Substitutions in a minibinder against an ESX-1 secretion-associated protein

The target is an ESX-1 secretion-associated protein from Micrococcales.

Target sequence: MSYASYEAALRDLSADAVAWDDLAEAFSAVNTILEGCGLARREMDGVGHMVGAEGNYNSALRTFSDLAAAAPATFTTIAQKLRDTKRTYENADGYAQWMLDQG

Starting binder, 89 residues: MSELEKKLKEKLEKAKDDPETRKIVEELEQEVENYILLKALLEALKQAIKYSEANPGSPEAKAFRELWGELAKRIEEMEKRFEKILEED

Computed backbone of the complex, before any changes:
């Protein structure tokens, strides 16, 4: 393990945190589009109405929407944990701590 | 569940009972849960894209395709890290 590898790991933690925040924003945008379309609401209101290709589409979108609803908060939490880890390594003795964590 | 996911869960279960690795296990456990969530989201998005082809110019169809790129890239990066972790074991 080298000091150059430590510095690269710190940059990787920052890039990873940004990537998770970007995913959170992308999922938030998609959730907003789906709410505007009313697909999840129609599925709740329109039970027993349509069968076939339209039903498959609405079912697929509802499954995605349910999973995606929690994603932004989850991804933001992950990004925060990565930033906290980076801050821990940037403190005094951070290089020694990083070396121990690499195992 | 993929073979990679199965191996990761097996590694986590063995390591949970080892107090010397508990901190590493907690971090890896969260990473595995994140990965499983992303894989489920990717599969659901694949189905949404499949049926959005009837309206390819729609805002949701475009958004799904862009999200697919970001999500697939992130999953691939995580899989590479997980494969390295499993190899080192």
């Amino acid at each position: 393990m080298s000091y150059a590898s430590y510095e690269a790991a710190l940059r990787d933690l920052s890039a990873d945190a940004v990537a998770w925040d970007d995913l959170a924003e992308a999922f938030s945008a998609v959730n907003t589009i789906l709410e505007g379309c009313g697909l999840a609401r129609r599925e709740m209101d329109g039970v027993g109405h349509m069968v076939g290709a339209e039903g498959n589409y609405n079912s697929a979108l509802r499954t995605f929407s349910d999973l995606a609803a929690a994603a932004p908060a989850t991804f933001t939490t992950i990004a925060q944990k990565l930033r906290d880890t980076k801050r821990t390594y940037e403190n005094a003795d951070g290089y020694a701590q990083w070396m121990l964590d690499q195992g | 569940m993929s073979e990679l996911e199965k191996k990761l869960k097996e590694k986590l279960e063995k390591a949970k009972d080892d107090p010397e690795t508990r901190k590493i296990v907690e971090e890896l456990e969260q990473e595995v849960e994140n990965y499983i969530l992303l894989k489920a989201l990717l599969e659901a998005l694949k189905q949404a894209i499949k049926y959005s082809e009837a309206n390819p110019g729609s805002p949701e169809a475009k958004a799904f395709r862009e999200l697919w790129g970001e999500l697939a890239k992130r999953i691939e990066e995580m899989e590479k890290r997980f494969e390295k972790i499993l190899e080192e074991d």

All structures and outcomes here come from computer predictions, not measurements.

The first trial changes binder leucine 38 to phenylalanine and leucine 45 to lysine, both in helix 2. Leu38 rests against target Trp20 and Phe75, and Leu45 against target Phe64. With these substitutions, the binder is predicted to hold the target less firmly than the parent sequence (the best design so far), which stays. No reliable binding arrangement emerges. Extra bulk or a charge beside these aromatic rings could be responsible.

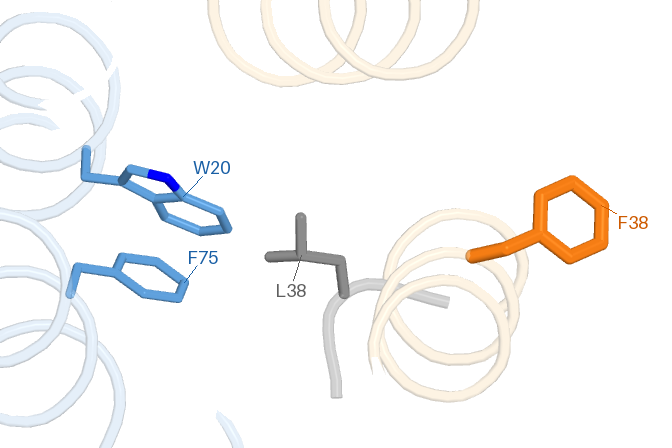
Leucine 38 to phenylalanine, overlaid on the parent pose by target Trp20 and Phe75, with the old side chain gray, the new one orange and target residues blue. In every panel, a dashed line is a polar contact in that particular model; only those that persist from model to model count as bonds in the text.

Next, leucine 45 to tryptophan alters that same contact with target Phe64. This variant is a weaker predicted binder than the parent sequence and is dropped. Its placement is uncertain, but the large indole may simply not fit.

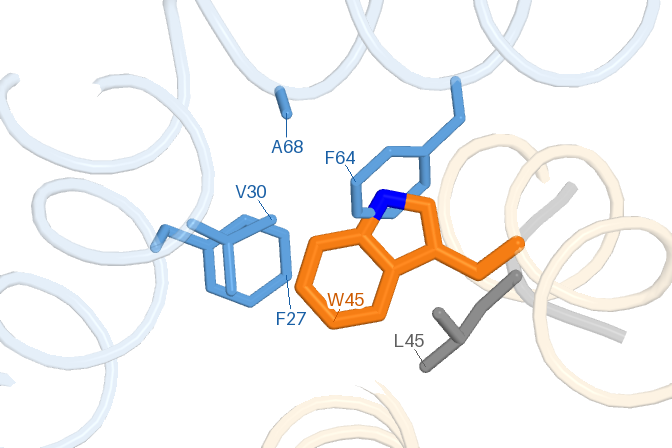
Leucine 45 to tryptophan, overlaid on the parent pose by target Phe27, Val30, Phe64 and Ala68.

Leucine 37 to glutamine comes with leucine 71 to arginine, in helix 3. Leu37 grazes target Thr74 and Phe75, and Leu71 grazes target Leu23 and Phe27. Predicted affinity decreases, so neither is kept. The model finds no convincing pose, perhaps because polar groups are costly to bury against this largely hydrophobic face.

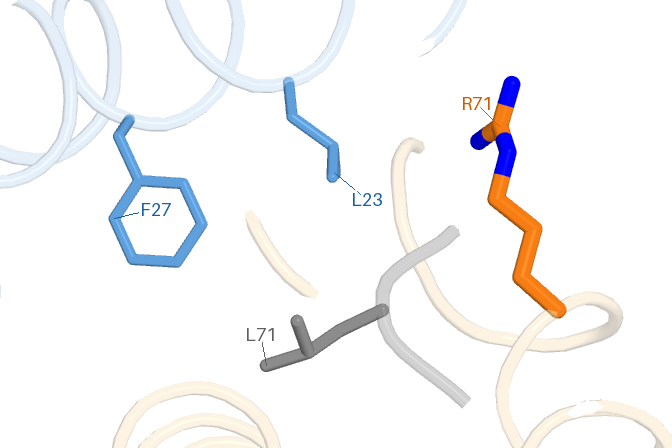
Leucine 71 to arginine, overlaid on the parent pose by target Leu23 and Phe27.

Asparagine 34 to leucine is paired with glutamate 60 to aspartate. Asn34 lies against target Trp20 and Ile78, while Glu60 brushes target Ile33, Cys37 and Tyr57. The modelled hold on the target loosens, and the parent sequence stays. Without a dependable pose, contacts cannot explain why.

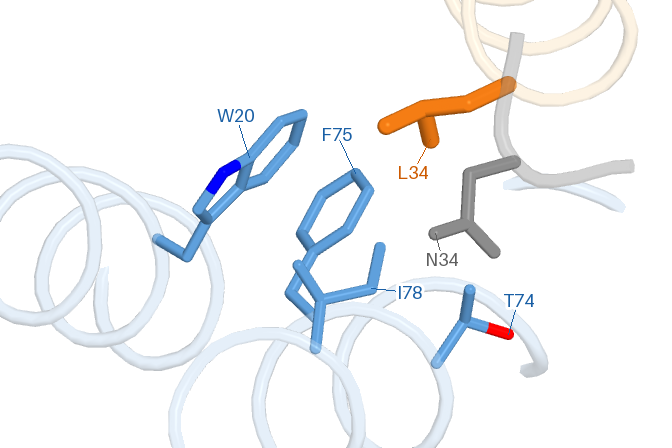
Asparagine 34 to leucine, with target Trp20, Thr74, Phe75 and Ile78.

The following trial takes leucine 67 to tryptophan and leucine 71 to valine. Leu67 nestles among target Ala26, Phe27, Val30 and Phe64, with Leu71 lightly touching target Leu23 and Phe27. The variant is expected to be a weaker binder and is discarded. Its pose is unresolved; crowding at 67 and lost reach at 71 are both plausible.

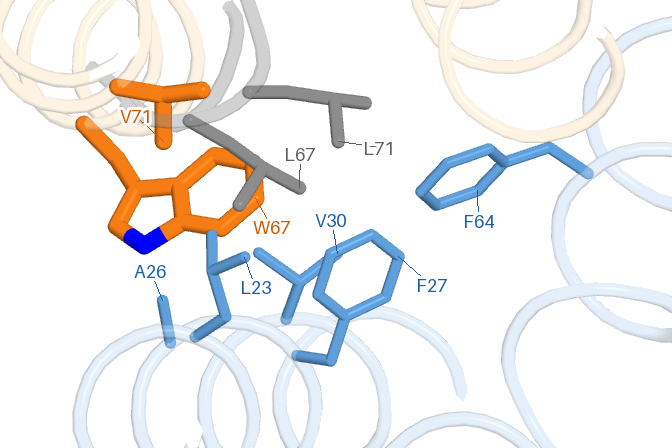
Leucine 67 to tryptophan and leucine 71 to valine, overlaid on the parent pose by target Phe27, Val30 and Phe64.

Lysine 23 to glutamate accompanies leucine 37 to phenylalanine. Lys23 skims target Asp101, and Leu37 skims target Thr74 and Phe75. Predicted affinity increases, and this becomes the parent sequence. The binder shifts, with its Phe37 settling against target Leu67, Ala70, Ala71 and Thr74, while its Glu23 finds no stable partner. The ring probably fills spare room over the small alanines, though its effect is not isolated.

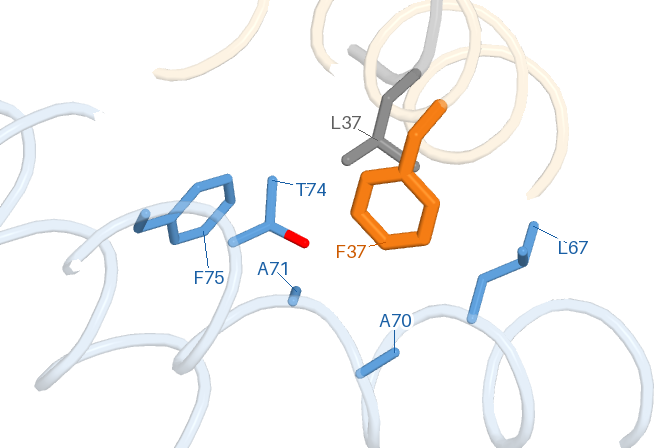
Leucine 37 to phenylalanine, with target Leu67, Ala70, Ala71, Thr74 and Phe75.

Alanine 48 to leucine replaces a helix 2 methyl group that touches target Phe64. With leucine, the binder is predicted to grip more firmly, and the substitution is carried forward. Leu48 keeps that contact and reaches target Tyr57, Ala60 and Leu61, apparently filling a hydrophobic hollow that alanine leaves open.

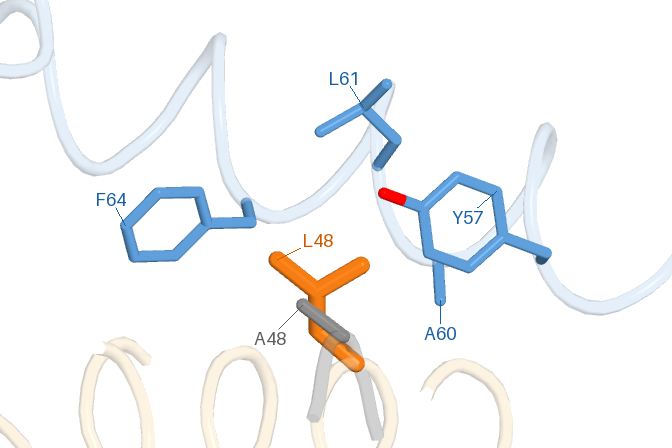
Alanine 48 to leucine, with target Tyr57, Ala60, Leu61 and Phe64.

Phenylalanine 64 to isoleucine changes a binder residue in helix 3 that now has no consistent target contact. The variant is a weaker computed binder, so phenylalanine stays. Ile64 actually gains a contact with target Leu34, so contacts do not explain the loss. A beta-branched residue may suit the helix less well.

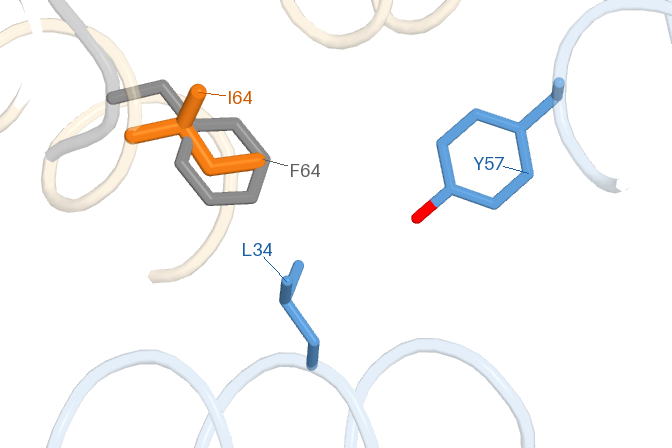
Phenylalanine 64 to isoleucine, with target Leu34 and Tyr57.

Leucine 38 to proline revisits the position against target Trp20 and Phe75. Predicted affinity falls sharply, and the parent sequence stays. No trustworthy pose remains. Proline lacks the amide hydrogen that helical hydrogen bonding needs, so it probably distorts helix 2 while also giving up leucine's packing.

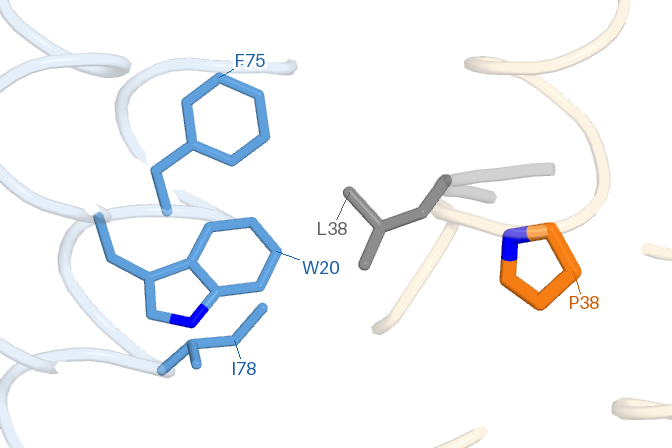
Leucine 38 to proline, overlaid on the parent pose by target Trp20, Phe75 and Ile78.

Asparagine 34 to glycine is tried with methionine 78 to leucine. Asn34 now contacts target Thr74 and Ile78, and Met78 contacts target Trp20. The modelled hold tightens, and both enter the parent sequence. Binder Gly34 only grazes target Trp20 and Ile78, while binder Leu78 stays on Trp20. The pose moves, bringing binder Glu23 to target Tyr89, and binder Glu27 and Gln30 to target Lys81. Removing a side chain may let the helix reseat, but either substitution could be responsible.

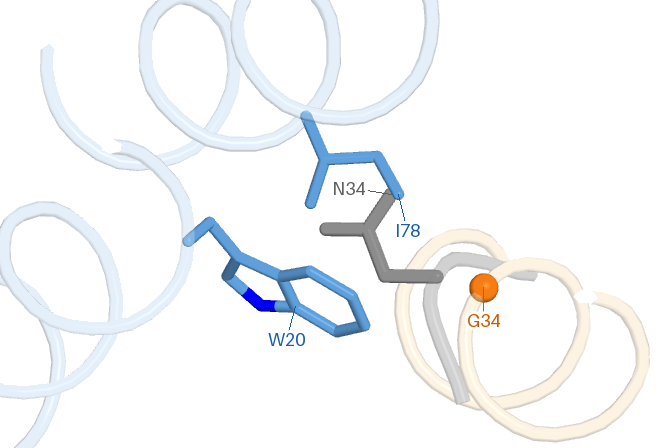
Asparagine 34 to glycine, with the old binder overlaid on the new pose by target Trp20 and Ile78.

Tyrosine 51 to lysine comes with glutamate 88 to isoleucine. Tyr51 lies along target Asn56, Tyr57 and Ala60, and Glu88 against target Ser5. The variant is no different in predicted binding and is not adopted. Lys51 keeps the same partners, presumably through its long aliphatic stem, and Ile88 adds target Tyr6 without evident benefit.

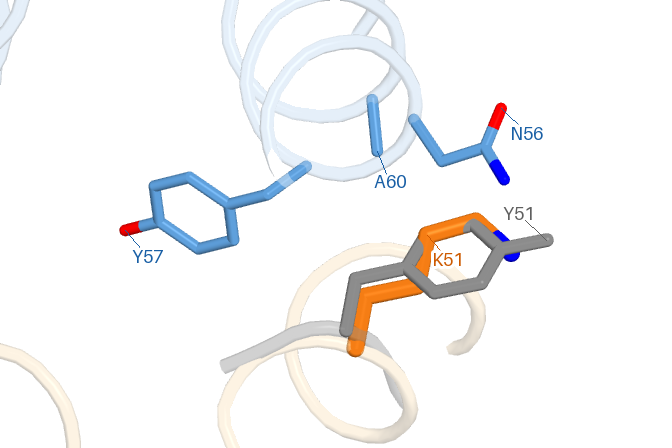
Tyrosine 51 to lysine, with target Asn56, Tyr57 and Ala60.

Glutamine 30 to glutamate is combined with glutamine 47 to serine. Gln30 leans on target Lys81, and Gln47 brushes target Ala60. Computed affinity is maintained, so the parent sequence stays. Glu30 forms a salt bridge with that lysine, and Ser47 remains marginal. The ion pair may barely repay the water it displaces.

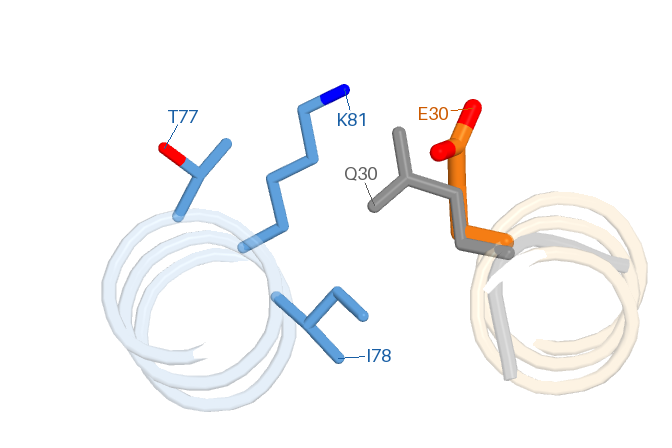
Glutamine 30 to glutamate, with target Thr77, Ile78 and Lys81.

Next come glutamate 23 to arginine and glutamate 27 to aspartate. Glu23 touches target Tyr89, and Glu27 touches target Lys81, Leu82 and Thr85. The binder is predicted to hold on about as firmly, and neither is kept. Arg23 adds target Thr88 and a backbone hydrogen bond to Tyr89, while Asp27 hydrogen bonds to target Thr85. These bonds may merely replace ones to water.

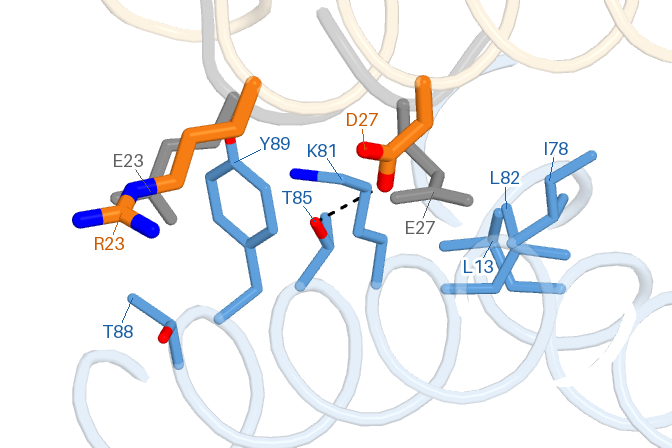
Glutamate 23 to arginine and glutamate 27 to aspartate, with target Lys81, Thr85, Thr88 and Tyr89.

Glutamate 70 to lysine joins arginine 81 to lysine in helix 3. Glu70 grazes target Leu23, and Arg81 forms a salt bridge with target Asp16. This variant is a stronger predicted binder and becomes the parent sequence. Binder Lys81 keeps the bridge and adds target Ala9, while Lys70 stays peripheral. Elsewhere, binder Lys11 and Glu20 gain hydrogen bonds to the target's Ser5 backbone and Ser2, respectively. Closer engagement of the target's N-terminus may explain the gain, which cannot be assigned to either lysine alone.

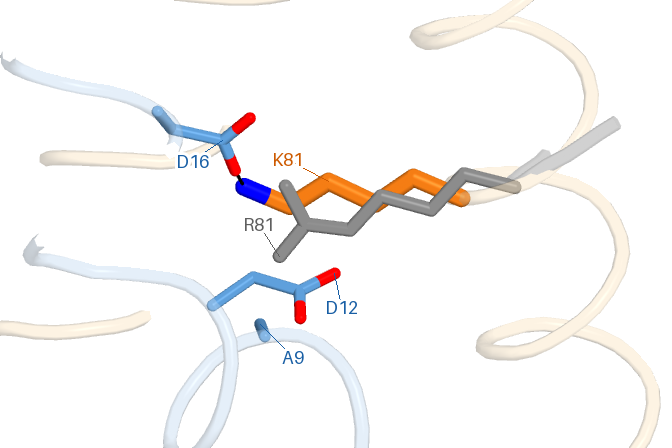
Arginine 81 to lysine, with target Ala9, Asp12 and Asp16.

Glutamate 23 to leucine is paired with isoleucine 85 to serine. Glu23 now bridges to target Lys81 and touches target Thr88 and Tyr89, while Ile85 covers target Tyr6 and Ala9. Predicted affinity decreases, and both are dropped. Ser85 loses steady contact, and in a shifted pose Leu23 meets target Tyr6, Ala9, Leu10, Leu13 and Tyr89. That packing probably cannot offset losing the salt bridge and the hydrogen bonds from binder Lys11 and Glu20 described above, especially with binder Glu27 now near the like-charged target Asp16.

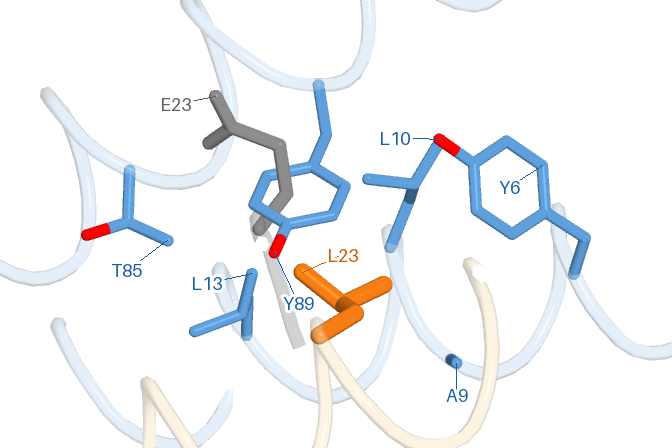
Glutamate 23 to leucine, with the old binder overlaid on the new pose by target Tyr6, Ala9, Leu10, Leu13 and Tyr89.

Leucine 38 to phenylalanine returns alongside leucine 48 to lysine. Leu38 contacts target Trp20, Leu23 and Phe75, and Leu48 contacts target Tyr57, Ala60, Leu61 and Phe64. The modelled hold is far weaker, so the parent sequence stays. Phe38 loses target Trp20, and Lys48 gives up target Ala60 and Phe64 while hydrogen bonding to Tyr57. The hydrogen bonds to the target's N-terminus also disappear. A charge in the hydrophobic hollow is a likely cost, though the ring may contribute.

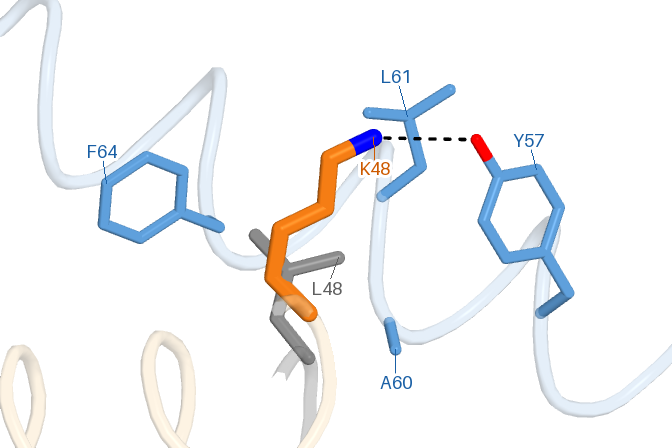
Leucine 48 to lysine, with target Tyr57, Ala60, Leu61 and Phe64.

Serine 58 to phenylalanine alters a binder loop residue with no lasting target contact. The variant matches the parent sequence in predicted binding and is not adopted. Phe58 reaches target Arg41, Glu54 and Tyr57, but this mostly polar edge probably offers a ring little reward.

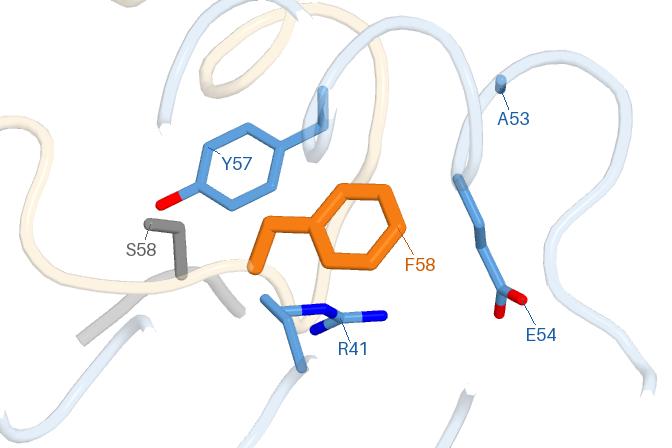
Serine 58 to phenylalanine, with target Arg41, Ala53, Glu54 and Tyr57.

The best design overall carries Glu23, Gly34, Phe37, Leu48, Lys70, Leu78 and Lys81. It is predicted to bind far better than the starting binder, with a confidently modelled interface.

Final sequence: MSELEKKLKEKLEKAKDDPETREIVEELEQEVEGYIFLKALLEALKQLIKYSEANPGSPEAKAFRELWGKLAKRIEELEKKFEKILEED

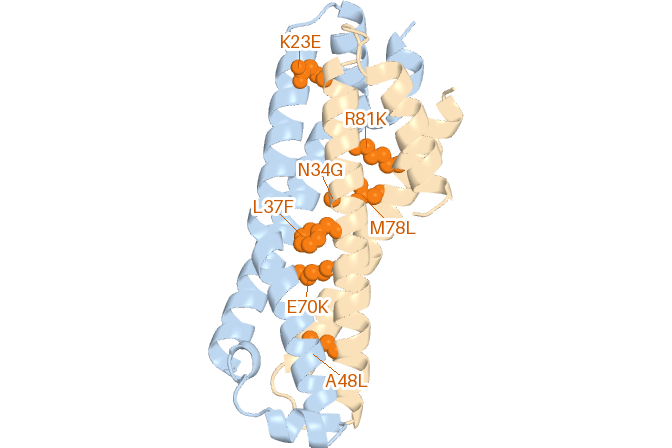
The final complex, with the target pale blue, the binder pale orange and substituted side chains as orange spheres.

The predictions favor a closely fitted hydrophobic core. Binder leucines 38, 41, 45, 67, 71 and 78 cover the target face formed by Trp20, Leu23, Phe27, Phe64 and Phe75. Leucine at 48 fills the hollow by target Tyr57 and Leu61, the clearest single gain, and phenylalanine is preferred over isoleucine at 64. A ring at 37 and glycine at 34 are also favored, though each arrived with a second substitution.

Around that core, the favored design pairs binder Arg74 and Lys81 with target Asp16, pairs binder Glu23 and Glu26 with target Lys81, and keeps binder Ile85 on target Tyr6. The predictions argue against proline at 38 and tryptophan at 45 and, less certainly, against larger rings at 38 or 67 and charges at 45, 48 or 71. Extra contacts at the rim bring little predicted benefit by themselves.